# Redesigning a minibinder for GDP-mannose pyrophosphatase

The starting design is a 65-residue minibinder with three helices, and modelling finds no reliable way to seat it on its target, GDP-mannose pyrophosphatase from Pseudomonadaceae. All structures and binding effects described here come from computation rather than measurement.

Target sequence: MKTLYENPWFRVVQDGRYHWIVEDNAVNGAAVLAQIGDDFLLLRVKRRPHSGVQLEIPRGYGNPGESSRACARRELEEETGYRISEEQLSLLGRLKPNSAILASAVDIYLARIDPDTQPGPRDNEAQEVERISLPRLRQLLADGAIEDSFTLAALAFLFNRGEQTTSAP

Starting binder sequence: SNYTREEKEERAYEALQEARRLAREKGFTPEEQVIFQGAKHHFDQGNYERALIYAEAIFELVEQR

A model of the two together, with the target as the first chain:
Amino acid sequence: MKTLYENPWFRVVQDGRYHWIVEDNAVNGAAVLAQIGDDFLLLRVKRRPHSGVQLEIPRGYGNPGESSRACARRELEEETGYRISEEQLSLLGRLKPNSAILASAVDIYLARIDPDTQPGPRDNEAQEVERISLPRLRQLLADGAIEDSFTLAALAFLFNRGEQTTSAP
Amino acid sequence: SNYTREEKEERAYEALQEARRLAREKGFTPEEQVIFQGAKHHFDQGNYERALIYAEAIFELVEQR
């Protein structure tokens, strides 16, 4: 396997006739869908490859030795200002954002934030944090206004939890 | 201190590329890896001066060993 291109964030590698992207520092990364009361937190983010604003859940790379749960807690605080404990997180699922070309996989958590929690400072105040009601969120989904794969996957995991059937012993 | 936002971005990007090269050539200690993750995080958040400071800390640590 050889490296064809690299930058600070990723390498393009080749193994025979196959090519894919490796994010060396994406290990133990996480994304977090945060619920506060009956509302959800999304970020309004500009991504250079795309025009306009994307609605996205917080996400980021894990630090060395950091569990994905610890990463989820930290990324939520850094991006929204909400400080919670790891016990307020539950695993929703695992996403391979593009299984054909990205080597990365990311754990996706649900964070249940106590309704009385006040946010502290956050790392990038240029990004807006939107508090979105469930009906509004469903409308955004129906209208195709959410296009981010991490966000779509989180919502798919969340909405399918309430359809579980009772198992026989 | 008198750099435009675009100039701060370019300086930080160049430093991150150098840090990436050092990681490939010499490897990073756990401390250097944490700092590199922080540098990239700050760059992604638009905090270019902080990203640069983090990258320069890596250069100093690697030079000392």

Each step makes several replacements in the current lead, the best binder so far, and is compared with it. The outcome therefore belongs to the whole set, and any reason offered for it is an inference.

Step 1. With leucine in place of Arg24, glycine in place of Gln37 and asparagine in place of Gln45, the binder ranks worse. Neither version has a dependable pose, so contacts cannot explain the result. Glycine is flexible and may loosen the second helix. The starting design remains the current lead.

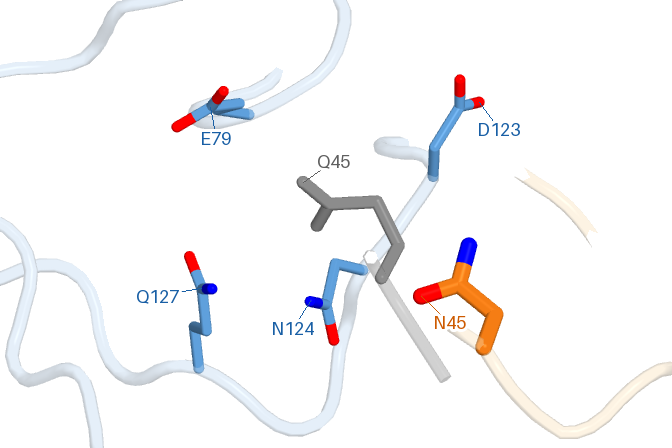
Asparagine in place of binder Gln45, with the old side chain gray, the new one orange and target Glu79, Asp123, Asn124 and Gln127 blue. Dashes in these pictures mark polar contacts in a single prediction; the text follows the consensus of the predictions, so the two can differ.

Step 2. Aspartate in place of Glu9, lysine in place of Arg24 and serine in place of Thr29 are predicted to destabilize the complex. These conservative replacements preserve the charges on the first helix and the hydroxyl in the following loop, and the binder's position stays uncertain.

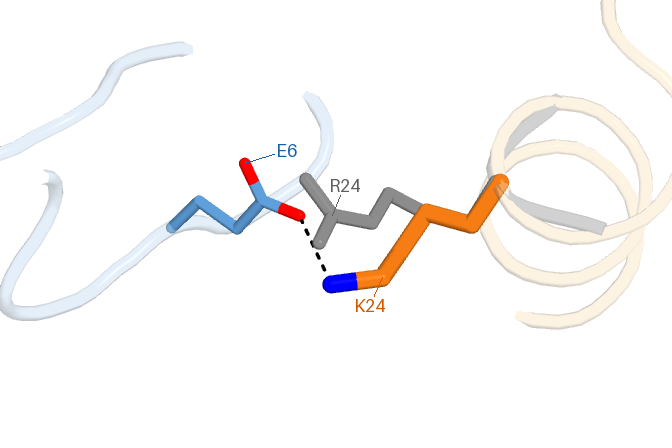
Lysine in place of binder Arg24 near target Glu6, with the old binder overlaid on the new pose.

Step 3. This variant carries valine in place of Leu16 and phenylalanine in place of both Val34 and Lys40, and it ranks worse. Aromatic rings can bury a large surface, but adding them to the second helix yields no settled interface here. Valine also suits helices less well than leucine.

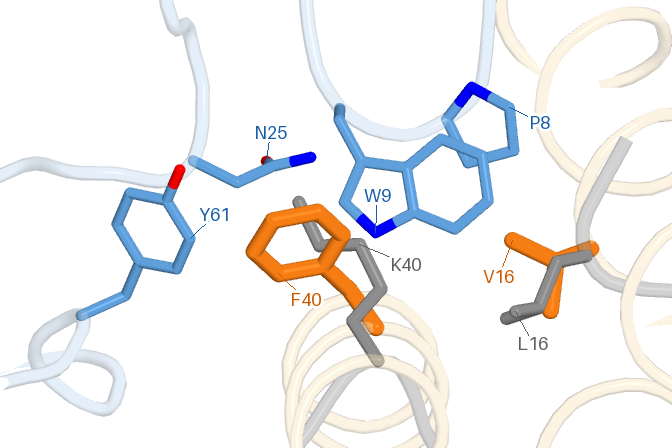
Phenylalanine in place of binder Lys40 and valine in place of Leu16, with target Pro8, Trp9, Asn25 and Tyr61.

Step 4. Putting leucine in place of Arg20, leucine in place of Phe36 and aspartate in place of Gln37 is predicted to destabilize the complex. The first helix loses a positive charge, while the second loses a ring and gains an acid. Without a trustworthy pose, the cause remains open.

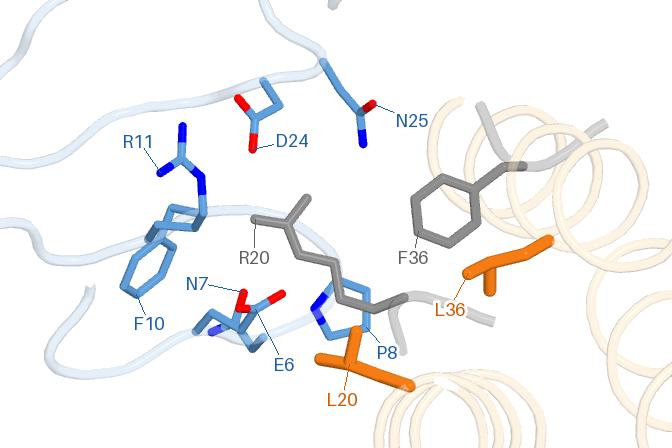
Leucine in place of binder Arg20 and Phe36, with target residues including Glu6, Asn7 and Pro8.

Step 5. Phenylalanine in place of Tyr13, together with glutamate in place of both Arg24 and Lys40, ranks worse. The charge reversals make the first two helices considerably more acidic, and the binder still finds no definite site.

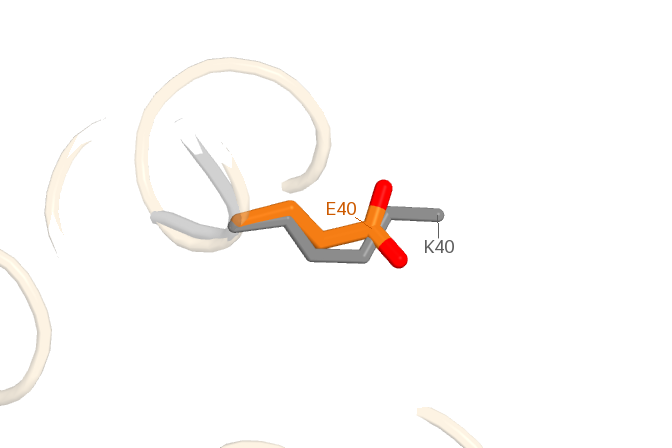
Glutamate in place of binder Lys40, with the old binder overlaid on the new pose and no target residue near enough to draw.

Step 6. With arginine in place of Glu9, glutamine in place of Arg24 and arginine in place of Lys40, the design ranks worse. The net charge moves in the positive direction this time, but the binder's placement is still unresolved.

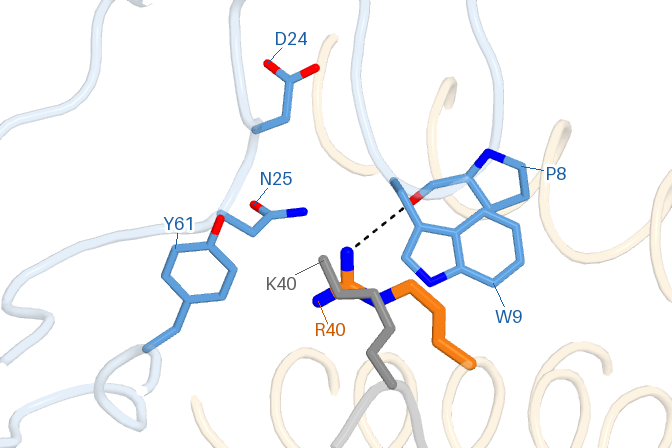
Arginine in place of binder Lys40, with target Pro8, Trp9, Asp24, Asn25 and Tyr61.

Step 7. Aspartate in place of Glu9, alanine in place of Tyr13 and tyrosine in place of Phe43 are predicted to destabilize the complex. Alanine strips a ring from the first helix, which may cost packing surface, though there are no reliable contacts to check.

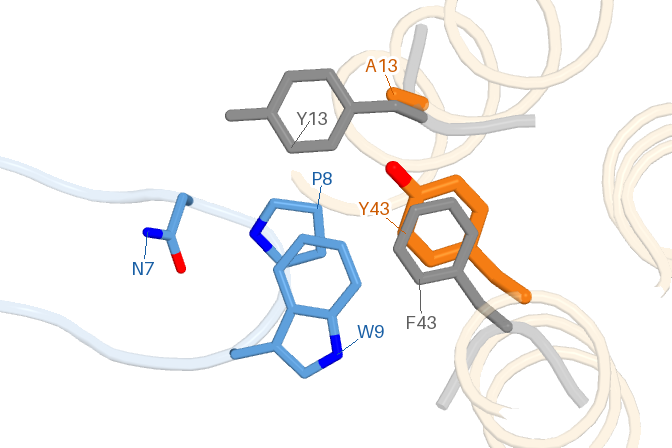
Tyrosine in place of binder Phe43 and alanine in place of Tyr13, with target Asn7, Pro8 and Trp9.

Step 8. The binder takes phenylalanine in place of Glu9, glutamine in place of Pro30 and leucine in place of Phe43, and ranks worse. Removing the proline at the start of the second helix does not, in this combination, establish a pose. The starting design is still the current lead.

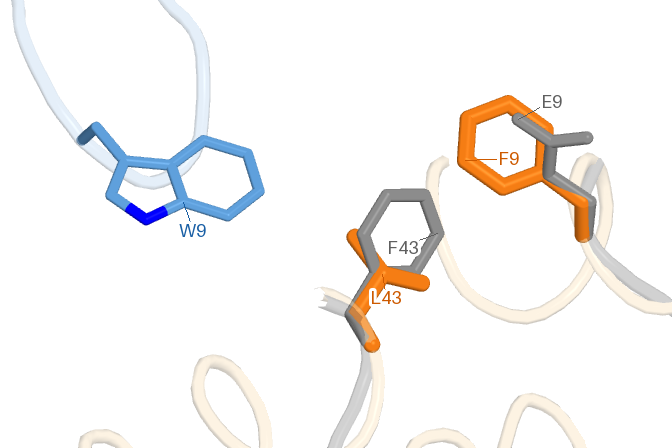
Leucine in place of binder Phe43 and phenylalanine in place of Glu9, with target Trp9 and the old binder overlaid on the new pose.

Step 9. With leucine in place of Arg20, arginine in place of Pro30 and asparagine in place of Gln45, the design ranks far better. It now adopts a well-defined pose. On the binder's first helix, Leu20 rests against target Glu6, Asn7 and Pro8, a loop whose proline ring offers a natural partner for a nonpolar side chain. At opposite ends of the second helix, Arg30 lies against target Pro64 and Asn45 hydrogen-bonds to target Asn124. Leu20 and Asn45 each appeared in an earlier losing set, so the accompanying replacements seem to matter. All three carry forward in the current lead.

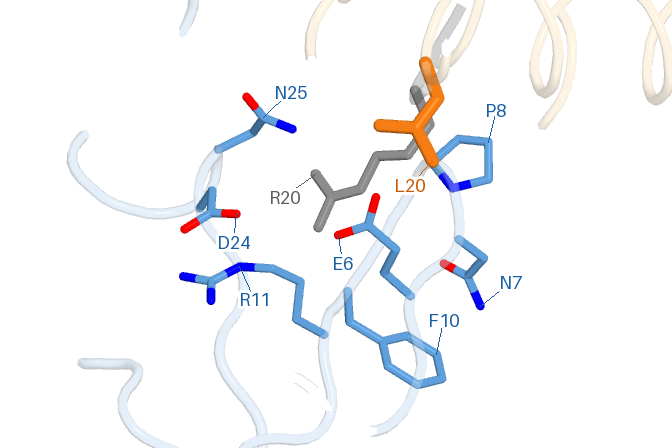
Leucine in place of binder Arg20, with target residues including Glu6, Asn7, Pro8 and Arg11.

Step 10. Aspartate in place of Arg30, valine in place of Phe36 and proline in place of Asp44 are predicted to destabilize the complex severely. The defined pose disappears. In the current lead, Arg30 touches target Pro64, Phe36 covers target Pro8 and Asp44 hydrogen-bonds to target Trp9, so several supports change at once. Proline, which lacks a backbone amide hydrogen, may also distort the second helix.

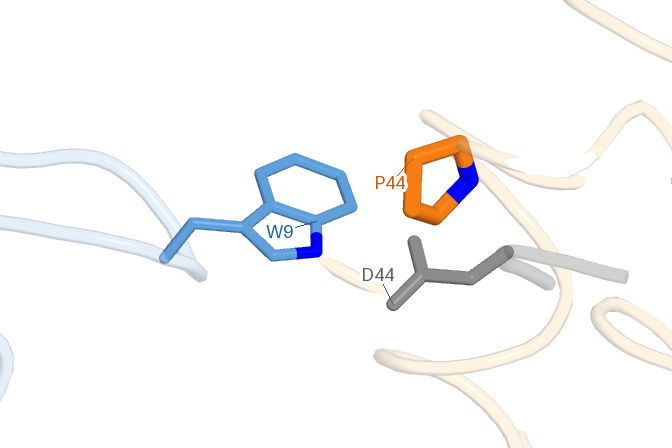
Proline in place of binder Asp44, with target Trp9.

Step 11. Lysine in place of His41, phenylalanine in place of Asp44 and tyrosine in place of Asn45 are predicted to stabilize the complex. All sit on the binder's second helix. His41 touched target Glu78 and hydrogen-bonded to target Asp123, whereas Lys41 forms salt bridges with target Glu75 and Glu78. A long, positive side chain plausibly suits this acidic patch, despite the nearby target Arg74. Tyr45 trades a hydrogen bond to target Asn124 for one to target Glu79, while nestling against target Asn124 and Gln127. Phe44 gives up the bond to target Trp9 and meets target Arg47. This variant becomes the current lead.

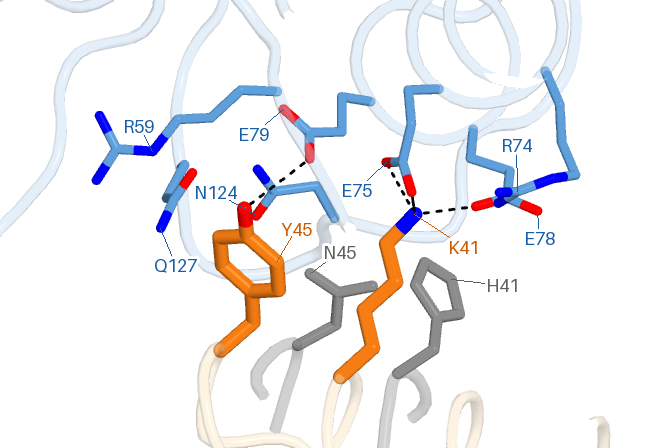
Tyrosine in place of binder Asn45 and lysine in place of His41, with target residues including Glu75, Glu78, Glu79 and Asn124.

Step 12. With serine in place of Val34, glutamate in place of Lys40 and tyrosine in place of Lys41, the binder ranks far worse. It can no longer be placed reliably. In the current lead, Val34 contacts target Asn63 and Pro64, while Lys40 lies along target Pro8 and Trp9 and hydrogen-bonds to that proline's backbone. Glutamate cannot donate such a bond, and tyrosine cannot reproduce Lys41's salt bridges. Losing both positive charges beside an acidic surface is a likely cost.

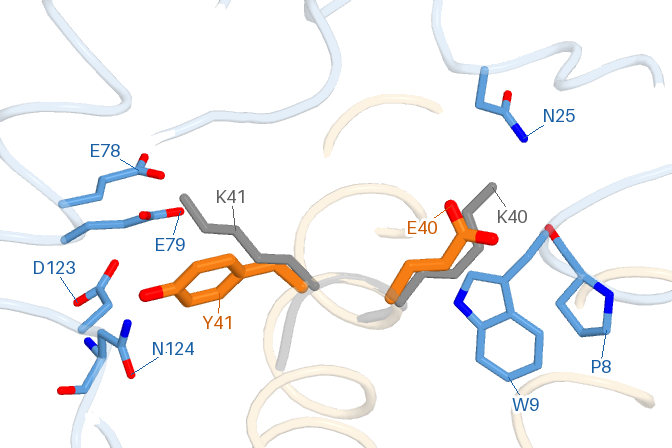
Tyrosine in place of binder Lys41 and glutamate in place of Lys40, overlaid on the earlier pose, with target residues including Pro8, Trp9 and Glu78.

Step 13. The combination of arginine in place of Leu20, leucine in place of Arg24 and histidine in place of Lys41 ranks far worse. No convincing pose remains. The binder loses the leucine that meets the target's Pro8 loop, the lysine that pairs with the acidic patch, and Arg24's salt bridges to target Glu6 and Asp24. Removing Arg24's possible repulsion with target Arg11 apparently does not compensate.

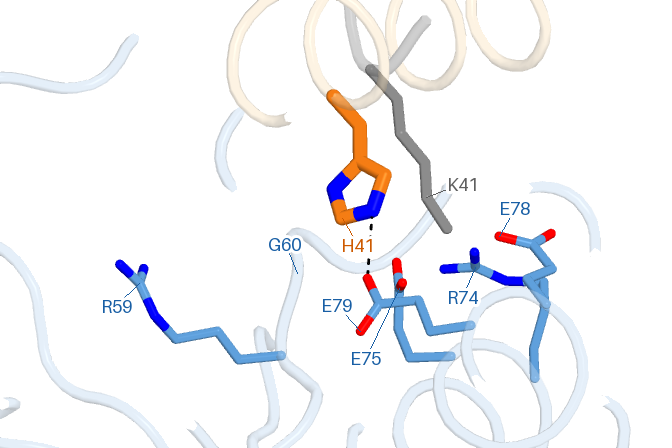
Histidine in place of binder Lys41, with target residues including Arg74, Glu75, Glu78 and Glu79.

Step 14. Glutamine in place of Lys40, histidine in place of Lys41 and glutamine in place of Tyr45 are predicted to destabilize the complex. The binder shifts to a different pose, in which Gln40 has no lasting partner. His41 sits against target Pro97, Asn98 and Leu102, hydrogen-bonding to the asparagine, and Gln45 bonds through its backbone to target Arg47 and Arg59. These new contacts seem to be worth less than those of the lysines and tyrosine.

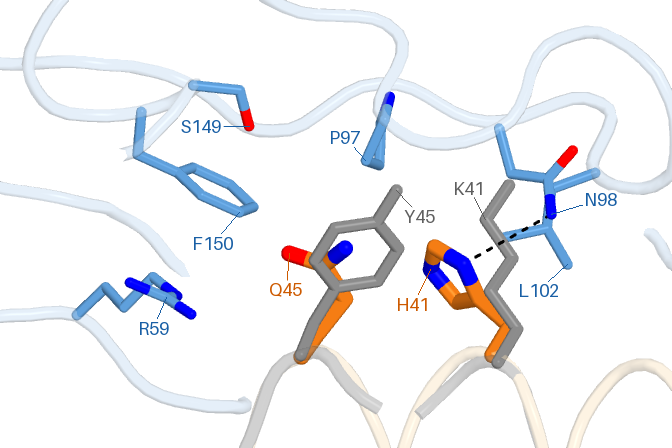
Histidine in place of binder Lys41 and glutamine in place of Tyr45, with the old binder overlaid on the new pose near target Arg59, Pro97, Asn98 and Leu102.

Step 15. Given serine in place of Lys40, arginine in place of Phe43 and histidine in place of Arg50, the design ranks far worse. Its position becomes uncertain. Binder Lys40 and Phe43 both press against target Trp9 in the current lead, and a short serine and a charged arginine may cover that ring poorly. On the third helix, a mostly neutral histidine is unlikely to keep Arg50's salt bridge to target Glu125.

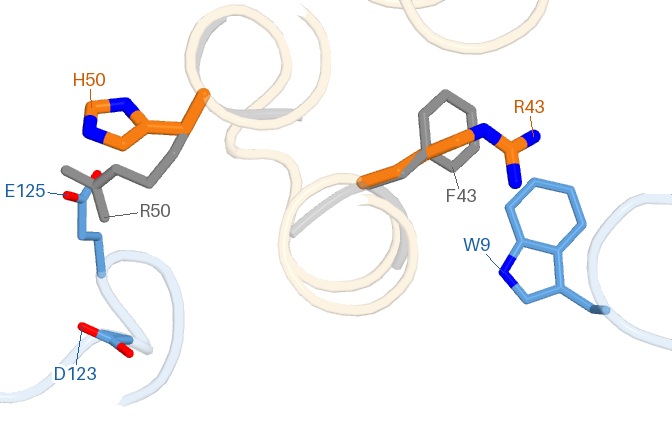
Histidine in place of binder Arg50 and arginine in place of Phe43, overlaid on the earlier pose, with target Trp9, Asp123 and Glu125.

Step 16. Arginine in place of Leu20, histidine in place of Lys41 and aspartate in place of Phe44 are predicted to destabilize the complex greatly. Binder Arg20 gains salt bridges to target Glu6 and Asp24 and a hydrogen bond to the backbone of target Asn7, but it approaches the positive target Arg11. Binder Arg24 meanwhile loses its own bridge to target Asp24, suggesting that the arginines compete, and binder Gln33 loses its bond to target Asn25. His41 and Asp44 regain their hydrogen bonds to target Asp123 and Trp9, but the salt bridges to target Glu75 and Glu78 are gone, which may outweigh the gains. The design from step 11 stays the current lead.

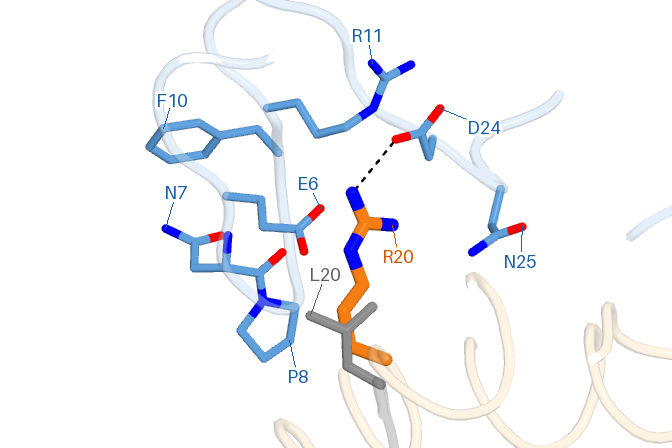
Arginine in place of binder Leu20, with target residues including Glu6, Asn7, Arg11 and Asp24.

Step 17. With lysine in place of Arg24, arginine in place of Gln37 and serine in place of Phe44, the binder ranks better. Gln37 touched target Asn25 and hydrogen-bonded to target Asn63 and the backbone of target Gly62. Arg37 keeps the Asn63 bond, leans on target Tyr61 and adds salt bridges to target Glu75 and Glu78, probably a good trade even though it sits near target Arg74. Lys24 retains only the bridge to target Glu6 but avoids target Arg11, and Ser44 exchanges contact with target Arg47 for a hydrogen bond to target Trp9. Elsewhere in the binder, Lys40 gains a backbone hydrogen bond to target Trp9, Lys41 is no longer close to target Arg74, and Gln33 loses its bond to target Asn25. All three replacements are kept.

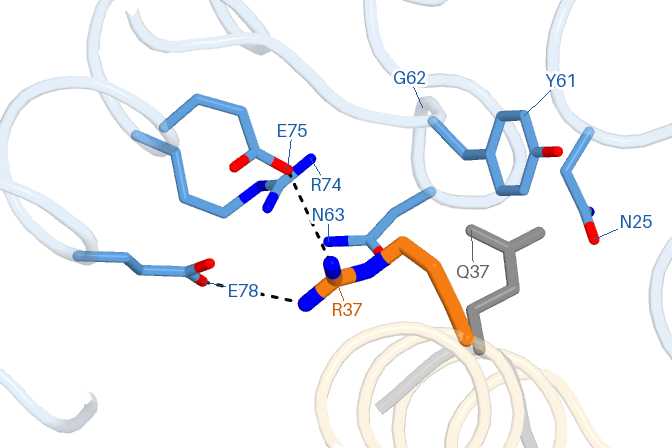
Arginine in place of binder Gln37, with target residues including Tyr61, Asn63, Arg74, Glu75 and Glu78.

The design from step 17 is the best overall, built from steps 9, 11 and 17. It ranks far better than the start, and its interface is predicted with confidence. Its new residues are Leu20, Lys24, Arg30, Arg37, Lys41, Ser44 and Tyr45.

Final binder sequence: SNYTREEKEERAYEALQEALRLAKEKGFTREEQVIFRGAKKHFSYGNYERALIYAEAIFELVEQR

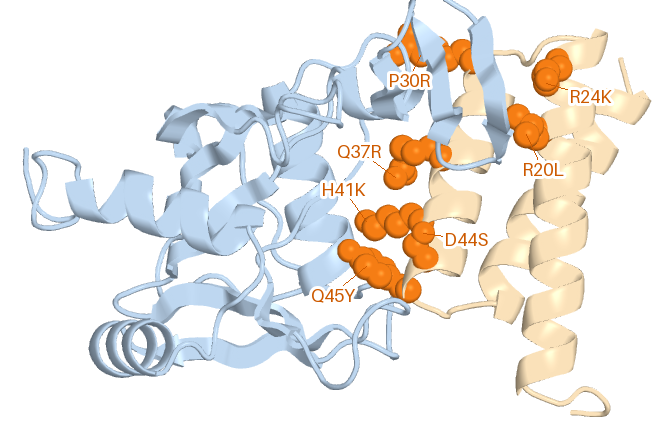
The whole final complex, with the target pale blue, the binder pale orange and the side chains that differ from the start as orange spheres.

What does this target want from a binder? The predictions favor nonpolar cover for target Pro8 and Trp9, supplied by binder Tyr13, Leu16, Leu20, Phe36 and Phe43. Binder Lys40 adds both packing and hydrogen bonds there, and every set that replaces it ranks worse. They also favor long, positive side chains at binder positions 37 and 41, facing the acidic patch of target Glu75, Glu78 and Glu79, with a tyrosine at 45 to pack alongside and donate a hydrogen bond. Around the edges, the favored design pairs Lys24 with target Glu6, rests Arg30 against target Pro64 and offers Ser44's small hydroxyl to target Trp9, although position 44 takes quite different side chains in successive leads.

The predictions disfavor sets that remove the binder's lysine at 40 or 41, return arginine to 20, replace the phenylalanine at 36 or 43, or put glycine or proline within the second helix. Since no replacement is tested alone, these preferences apply most securely to the combinations in which they appear.